# A nanobody against an Andreprevotia antitoxin-domain protein

The binder covers a mostly helical surface where acidic and hydrophobic side chains mix, together with an adjoining loop. The target is an antitoxin Xre/MbcA/ParS-like toxin-binding domain-containing protein from Andreprevotia.

Target sequence: MAHHLKILRIAQELDEQLADQPELRAELMMLAENAPHELLPWLNVVEHAESVLGDLHSAVAWFRNPESTLNGATPASLLYQPDGVELAQTILTKMQQKKRF

Starting nanobody: QVQLVESGGGLVQAGGSLRLSCAASGFTVSSARMWWYRQAPGKEREWVAAIAYDRGSTWYADSVKGRFTISRDNAKNTVYLQMNSLKPEDTAVYYCNVRLLEGGQGVQNYWGQGTQVTVSA

Predicted starting complex, target first:
């Protein structure tokens, strides 16, 4: 129940920000509708990103834009890698640590 | 270069079985989500089955659940679709599909040429 509503809100934000990446958008929608368990670890990633970056809009912007620690690939591209959740979480943890004084 | 080649289609009577193969090259099937789709005459292409790269979790469209099984053989770099209890409604061209991240090119979507399955009443 709560996971479904969270996925829907994330999907709406992605729909707004992924107009130029229709294949990624389609994959996420297909997984959300047909295999939502594949997305559960990514919900945790988005929640972590929201915590580090301040809001959902900023988290999705991080997810879809080039990431320097990925040599210009986007965090979204990690959806297509087996260790992608772990790599995404590692990036966010390091960003969080660098924000301290 | 990525290629997907489907085989194993044919003509079969209702209630029969077929096993489709998707031989992959240019990437490792265990490292990608692999999908089967089908397209019946005059209809849109529709999703049938998928297998995850991690532990190989599988998902099926409601219309085939309990009758079809997707699997893979990592040593042969091949994905299979076992189709049992076939119905005339299963008549279609069957395609395997993969989406891969290819460096700065982004996500690329690959399809095989398809294999025809015809189920007679």
């Amino acid at each position: 129940m709560a996971h479904h509503l969270k996925i829907l809100r994330i999907a709406q934000e992605l729909d707004e920000q992924l107009a130029d990446q229709p294949e990624l958008r389609a994959e996420l929608m297909m997984l959300a509708e047909n295999a939502p368990h594949e997305l559960l670890p990514w919900l945790n990633v988005v929640e972590h990103a929201e915590s580090v970056l301040g809001d959902l809009h900023s988290a999705v912007a991080w997810f879809r834009n080039p990431e320097s620690t990925l040599n210009g690939a986007t965090p979204a591209s990690l959806l297509y890698q087996p260790d992608g959740v772990e790599l995404a979480q590692t990036i966010l943890t390091k960003m969080q640590q660098k924000k301290r004084f | 270069q990525v290629q997907l080649v489907e085989s194993g289609g044919g003509l079969v009577q209702a209630g029969g079985s077929l096993r489709l193969s998707c031989a992959a090259s240019g990437f490792t099937v265990s490292s990608a989500r692999m999908w089967w789709y089908r397209q019946a005459p005059g209809k849109e292409r529709e999703w049938v089955a998928a297998i995850a790269y991690d532990r190989g979790s599988t998902w099926y469209a409601d219309s085939v659940k309990g009758r079809f099984t997707i699997s893979r053989d990592n040593a042969k770099n091949t994905v299979y679709l076992q189709m049992n209890s076939l119905k005339p409604e299963d008549t279609a061209v069957y395609y395997c599909n993969v989406r891969l991240l290819e460096g700065g090119q982004g996500v690329q979507n690959y399809w095989g040429q398809g294999t025809q399955v015809t189920v007679s009443a």

Numbering runs sequentially along each chain, without an antibody scheme. All structures and binding effects are model predictions, and experiments might show otherwise. Each candidate modifies the baseline, the best design so far, and is compared with it.

## CDR2 and the target's loop

The binder's Tyr53, in CDR2, lies against the target's Gln81 and Pro82 and hydrogen-bonds to the backbone of Leu79 and Gln81. Should Y53F be considered a gain-of-binding variant?

Yes, it is predicted to gain binding, and it becomes the baseline. Phe53 gives up the hydrogen bonds but adds contact with the target's Tyr80, while the binder's Asn109 gains a hydrogen bond to target Glu23. The ring seems to matter more than the hydroxyl.

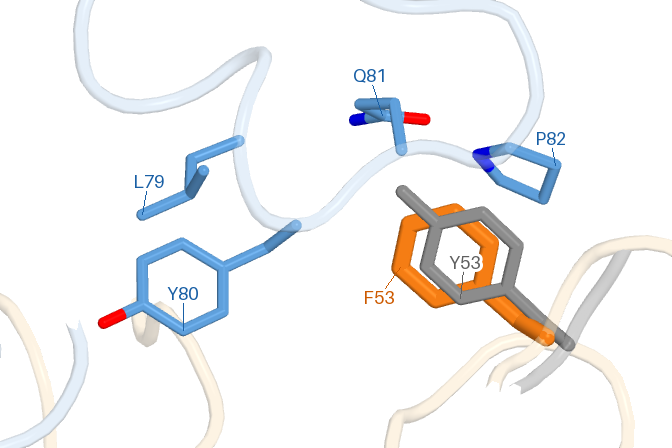
Y53F beside target Leu79 to Pro82, with the old side chain gray, the new one orange and the target's residues blue. Each close-up shows one of several predicted models, with close polar atoms joined by dashes; only those that persist from model to model count as bonds in the text.

After F53G removes that ring from the target's Tyr80, Gln81 and Pro82, does the binder bind more or less avidly?

Much less avidly, the model suggests, and no reliable bound arrangement emerges. Glycine presumably leaves the loop uncovered.

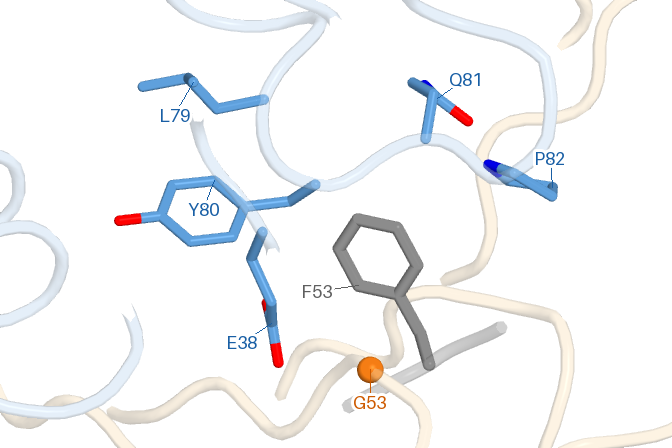
F53G with target Glu38 and Leu79 to Pro82.

In CDR1, the binder's Arg33 forms salt bridges with target Glu27 and Glu38, touches Leu31 and hydrogen-bonds to Leu79's backbone. Does binding survive R33Y intact when F53W also replaces the ring on the loop?

No, predicted binding weakens sharply, and the binder's position becomes uncertain. Lost charge, added bulk or both could be responsible.

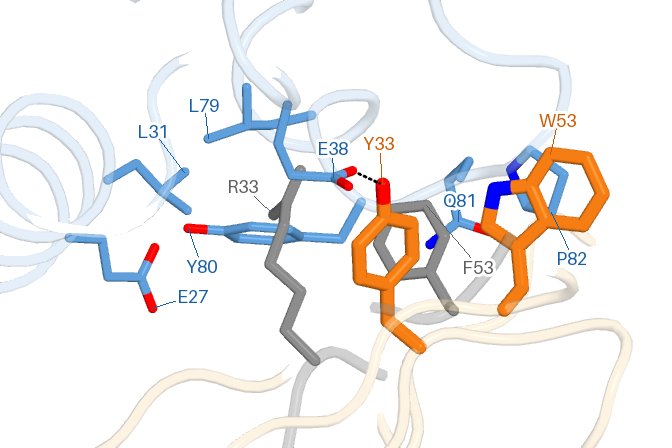
R33Y and F53W with target Glu27, Leu31, Glu38 and Leu79 to Pro82.

Does F53Q, which puts an amide where the ring meets the target's Tyr80 to Pro82, render the binder less effective?

Yes, far less effective in the prediction, with no convincing complex. Flexible, polar glutamine probably cannot replace a flat hydrophobic face.

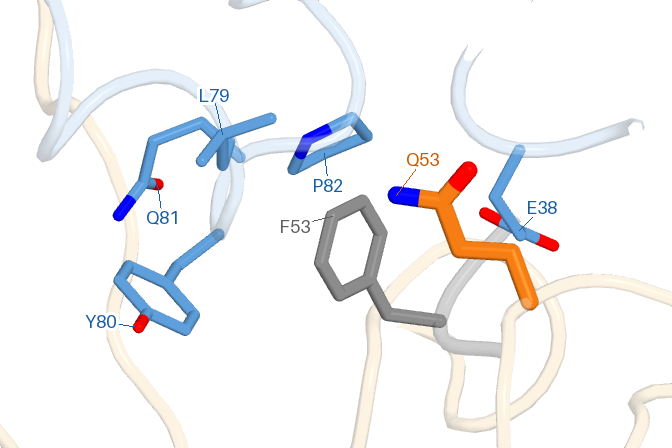
F53Q with target Glu38 and Leu79 to Pro82.

## CDR3 and CDR2 along the helices

The binder's Arg99, in CDR3, forms salt bridges with target Glu23 and Glu27 and rests against Tyr80. What's the verdict on R99H?

Neutral: computed binding is about unchanged, and Arg99 stays. His99 keeps only the Tyr80 contact, while the binder's Leu101 picks up target Gln81. The salt bridges appear replaceable.

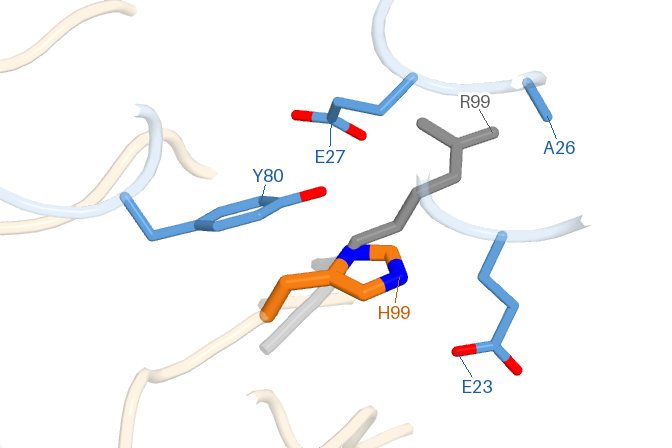
R99H with target Glu23, Ala26, Glu27 and Tyr80.

The binder's Trp59, in CDR2, covers target Leu31, Asn34, Ala35 and Glu38. Should one expect W59H, together with R99I at the salt-bridging position, to leave binding intact or change it?

Expect a change, much for the worse. The model cannot place this candidate with confidence. The smaller ring at 59 and the branched chain at 99 may each cost contact, but their effects cannot be separated.

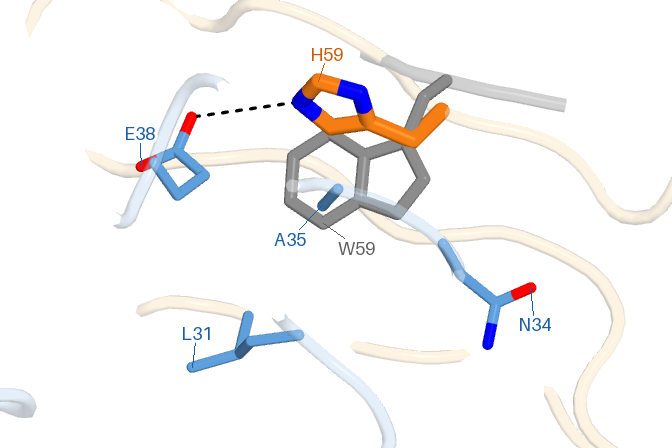
W59H with target Leu31, Asn34, Ala35 and Glu38.

The binder's Val107, in CDR3, nestles against target Glu23 and Tyr80. Does V107W count as a gain-of-binding variant?

No, a large loss is predicted, without a dependable binding geometry. Tryptophan may be too big for the space valine fills.

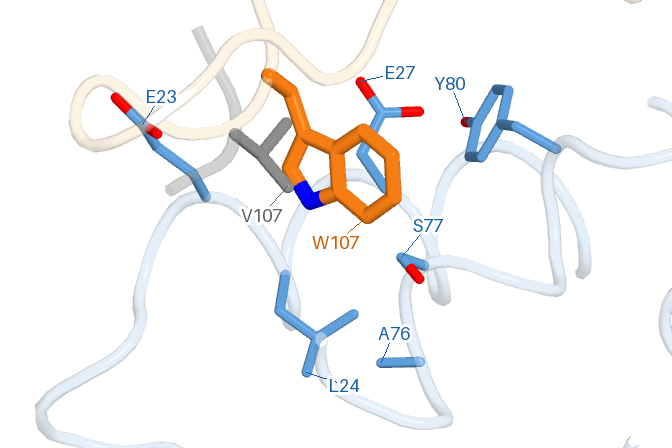
V107W with target Glu23, Leu24, Glu27, Ala76, Ser77 and Tyr80.

In CDR2, Phe53 covers the target's Tyr80 to Pro82, while Ser57 only grazes target Glu38. After F53N and S57A, is binding more or less avid?

Far less avid, by the model's estimate, and the docking is unresolved. Given the earlier results at 53, losing the ring is the likelier cause, though S57A is not tested alone.

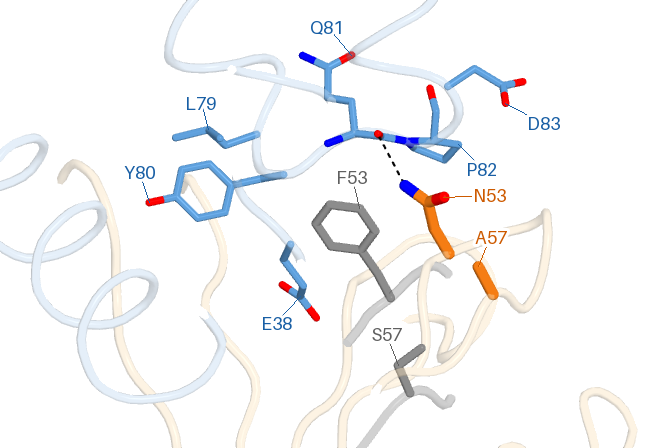
F53N and S57A with target Glu38 and Leu79 to Asp83.

Does binding survive R99Q, which replaces the arginine contacting target Glu23, Glu27 and Tyr80?

No, modelled binding weakens greatly, and no trustworthy complex forms. Since histidine is tolerated, lost charge alone is an unlikely explanation. Glutamine may lack the broad, flat group that arginine and histidine offer.

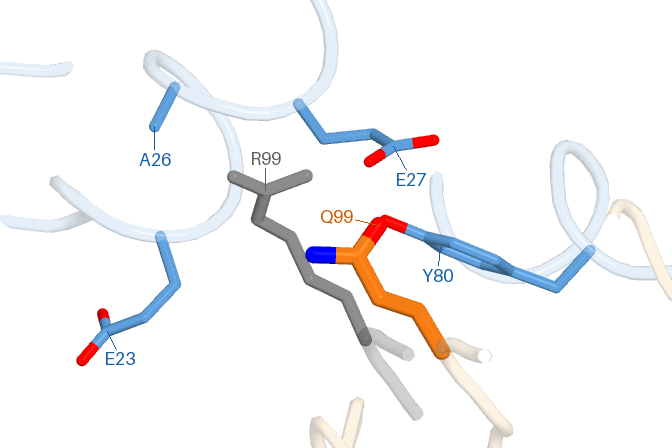
R99Q with target Glu23, Ala26, Glu27 and Tyr80.

The binder's Leu101, in CDR3, leans on target Ser77. Does L101W make the binder less effective?

No, it is predicted to be more effective, and this candidate becomes the baseline. Trp101 reaches the target's Ala76 and Tyr80 as well as Ser77. The wide indole probably covers surface that leucine leaves exposed.

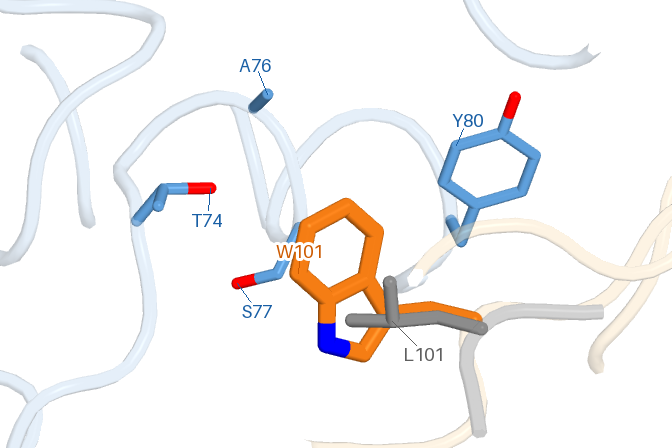
L101W with target Thr74, Ala76, Ser77 and Tyr80.

## CDR1 and the acidic patch

The binder's Ser31, in CDR1, just brushes target Tyr80 and Pro82. What's the verdict on S31G?

Neutral, with predicted binding much the same, so Ser31 stays. Gly31 is equally marginal to those residues, suggesting that the serine side chain contributes little.

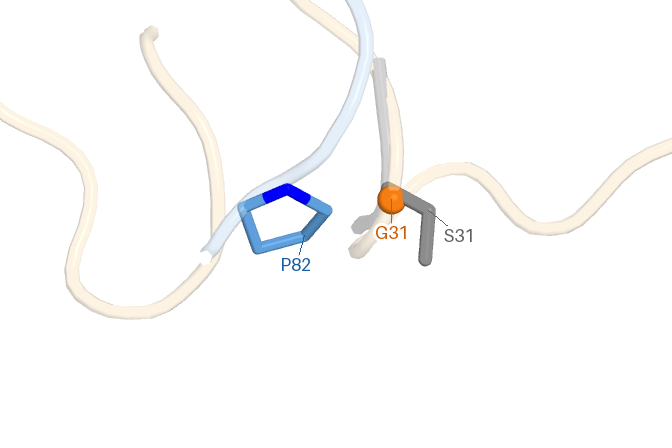
S31G beside target Pro82.

The binder's Arg99 still pairs with target Glu23 and Glu27. Should R99L be expected to leave binding intact or change it?

The model expects a large change for the worse. Leu99 touches Glu27, but the salt bridges are gone. A branched hydrocarbon, with neither charge nor a flat face, seems poorly suited to this acidic patch.

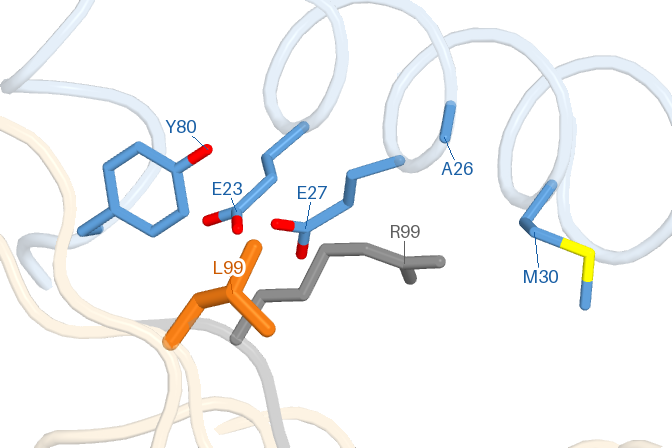
R99L with target Glu23, Ala26, Glu27, Met30 and Tyr80.

The binder's Trp35, in CDR1, sits on target Met30 and Leu31, near Arg99's salt bridges to Glu23 and Glu27. Should W35Y with R99Y be considered a gain-of-binding variant?

Yes, computed binding improves, and both substitutions enter the baseline. Tyr35 keeps the Met30 and Leu31 contacts and adds packing and a hydrogen bond with Glu27. Tyr99 lies against Glu23 and Glu27. These contacts may outweigh the lost salt bridges, but neither substitution can be credited alone.

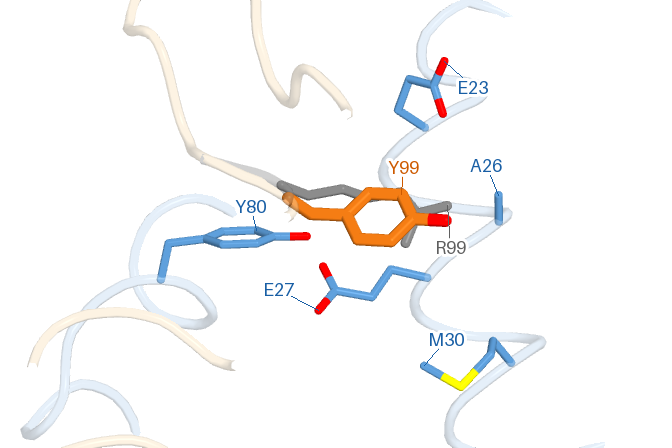
R99Y with target Glu23, Ala26, Glu27, Met30 and Tyr80.

## Around the target's Pro82 and Glu38

In this baseline, the binder's Phe53 still rests on target Tyr80 to Pro82. After F53G here, does the binder bind more or less avidly?

Far less avidly, it is predicted, again with no credible placement. The gains elsewhere apparently cannot make up for the missing ring.

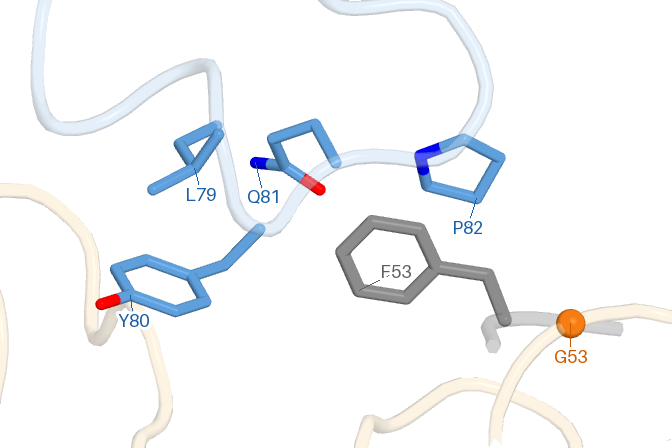
F53G with target Leu79 to Pro82.

Does binding survive S31T intact, where the binder's serine now only skims target Tyr80?

Yes, predicted binding is essentially intact, and the baseline stands. Thr31 makes glancing contact with Tyr80 and Pro82, probably too little to matter.

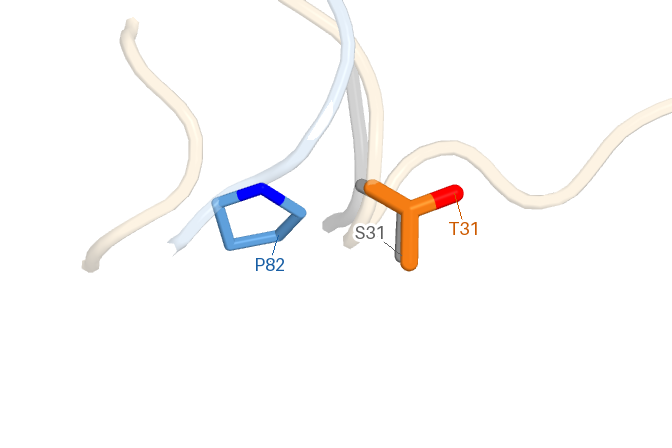
S31T beside target Pro82.

Does S31T, at that same fringe, make the binder less effective when joined by Q105K, at a CDR3 glutamine with no lasting target contact?

No, it is about equally effective in the model, and neither substitution is kept. Thr31 now settles against target Pro82, while Lys105 finds no consistent partner, which may be why its charge brings no evident benefit.

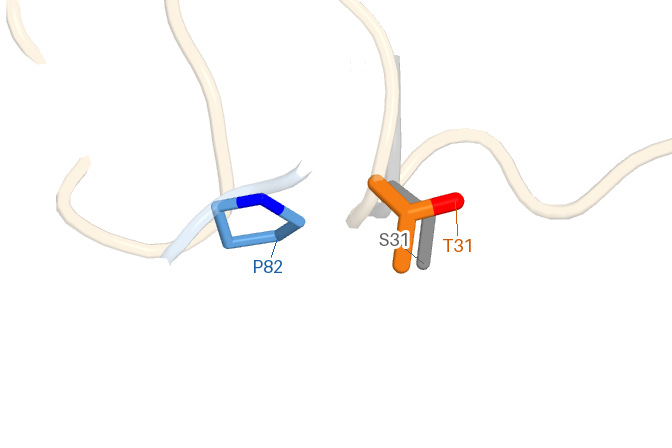
S31T beside target Pro82, in the candidate that also carries Q105K.

The binder's Ala52, in CDR2, lies just within reach of target Glu38. What's the verdict on A52V?

Unfavourable, with much weaker predicted binding. Val52 still hardly meets Glu38. The binder's Trp59 gains contact with target His37, but Arg33 loses its salt bridge to target Glu27. The extra bulk may displace neighbouring side chains.

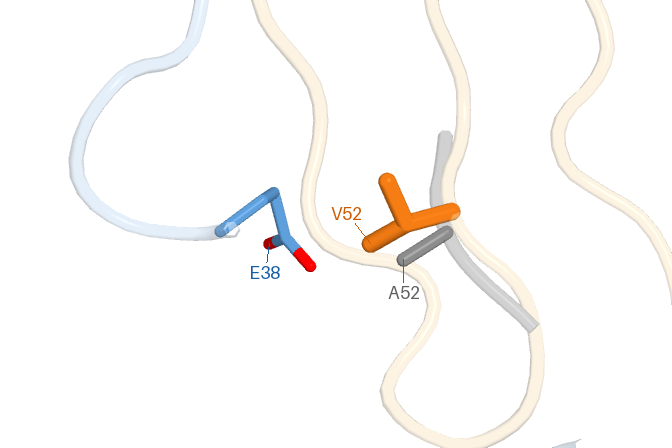
A52V beside target Glu38.

The baseline's Arg33 pairs with target Glu27, touches Leu31 and Glu38 and hydrogen-bonds to Leu79's backbone, while Phe53 covers Tyr80 to Pro82. Should one expect R33K with F53I to preserve binding or change it?

Expect it to worsen greatly, with no well-defined complex. Lysine keeps the charge but loses arginine's forked hydrogen-bonding group, and isoleucine is hydrophobic but not flat. Either could be to blame.

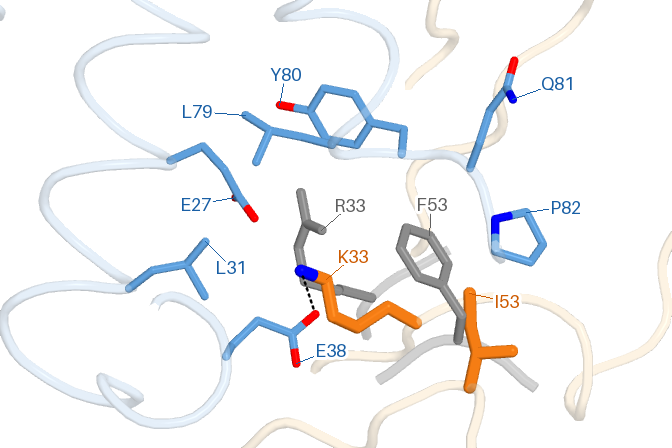
R33K and F53I with target Glu27, Leu31, Glu38 and Leu79 to Pro82.

## The whole interface

The best design carries W35Y, Y53F, R99Y and L101W. It is predicted to bind far better than the starting nanobody, with moderate confidence in the modelled interface.

Final sequence: QVQLVESGGGLVQAGGSLRLSCAASGFTVSSARMYWYRQAPGKEREWVAAIAFDRGSTWYADSVKGRFTISRDNAKNTVYLQMNSLKPEDTAVYYCNVYLWEGGQGVQNYWGQGTQVTVSA

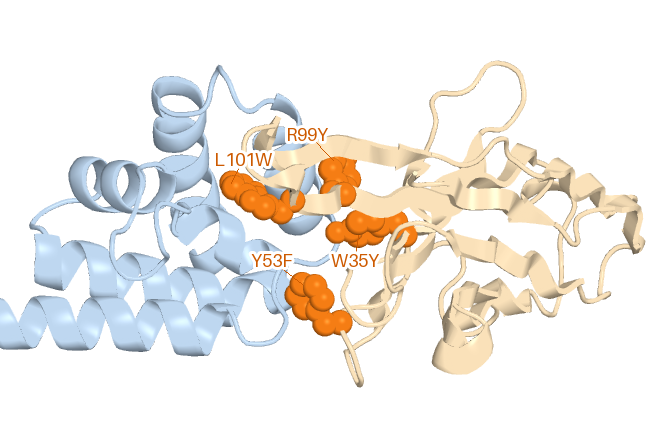
The final complex, with the target pale blue, the binder pale orange and the side chains that differ from the start as orange spheres.

The predictions favour aromatic cover around the target's Tyr80: phenylalanine at binder position 53 against Tyr80 to Pro82, and tryptophan at 101 against Ala76, Ser77 and Tyr80. At the target's Glu23 and Glu27, they favour Tyr35 and Tyr99 together, with arginine or histidine as earlier workable choices at 99.

The binder's Arg33 links target Glu27 to Leu79's backbone, and Trp59 covers Ala35 and Glu38. Both look worth keeping, although each is changed only alongside another substitution. Framework Trp47, on target Met30 and Asn34, is untested. Binder positions 31 and 105 tolerate the changes tried.

The predictions argue against losing the ring at 53, placing leucine or glutamine at 99, or adding bulk at 52 and 107, where compact alanine and valine appear to suit this target.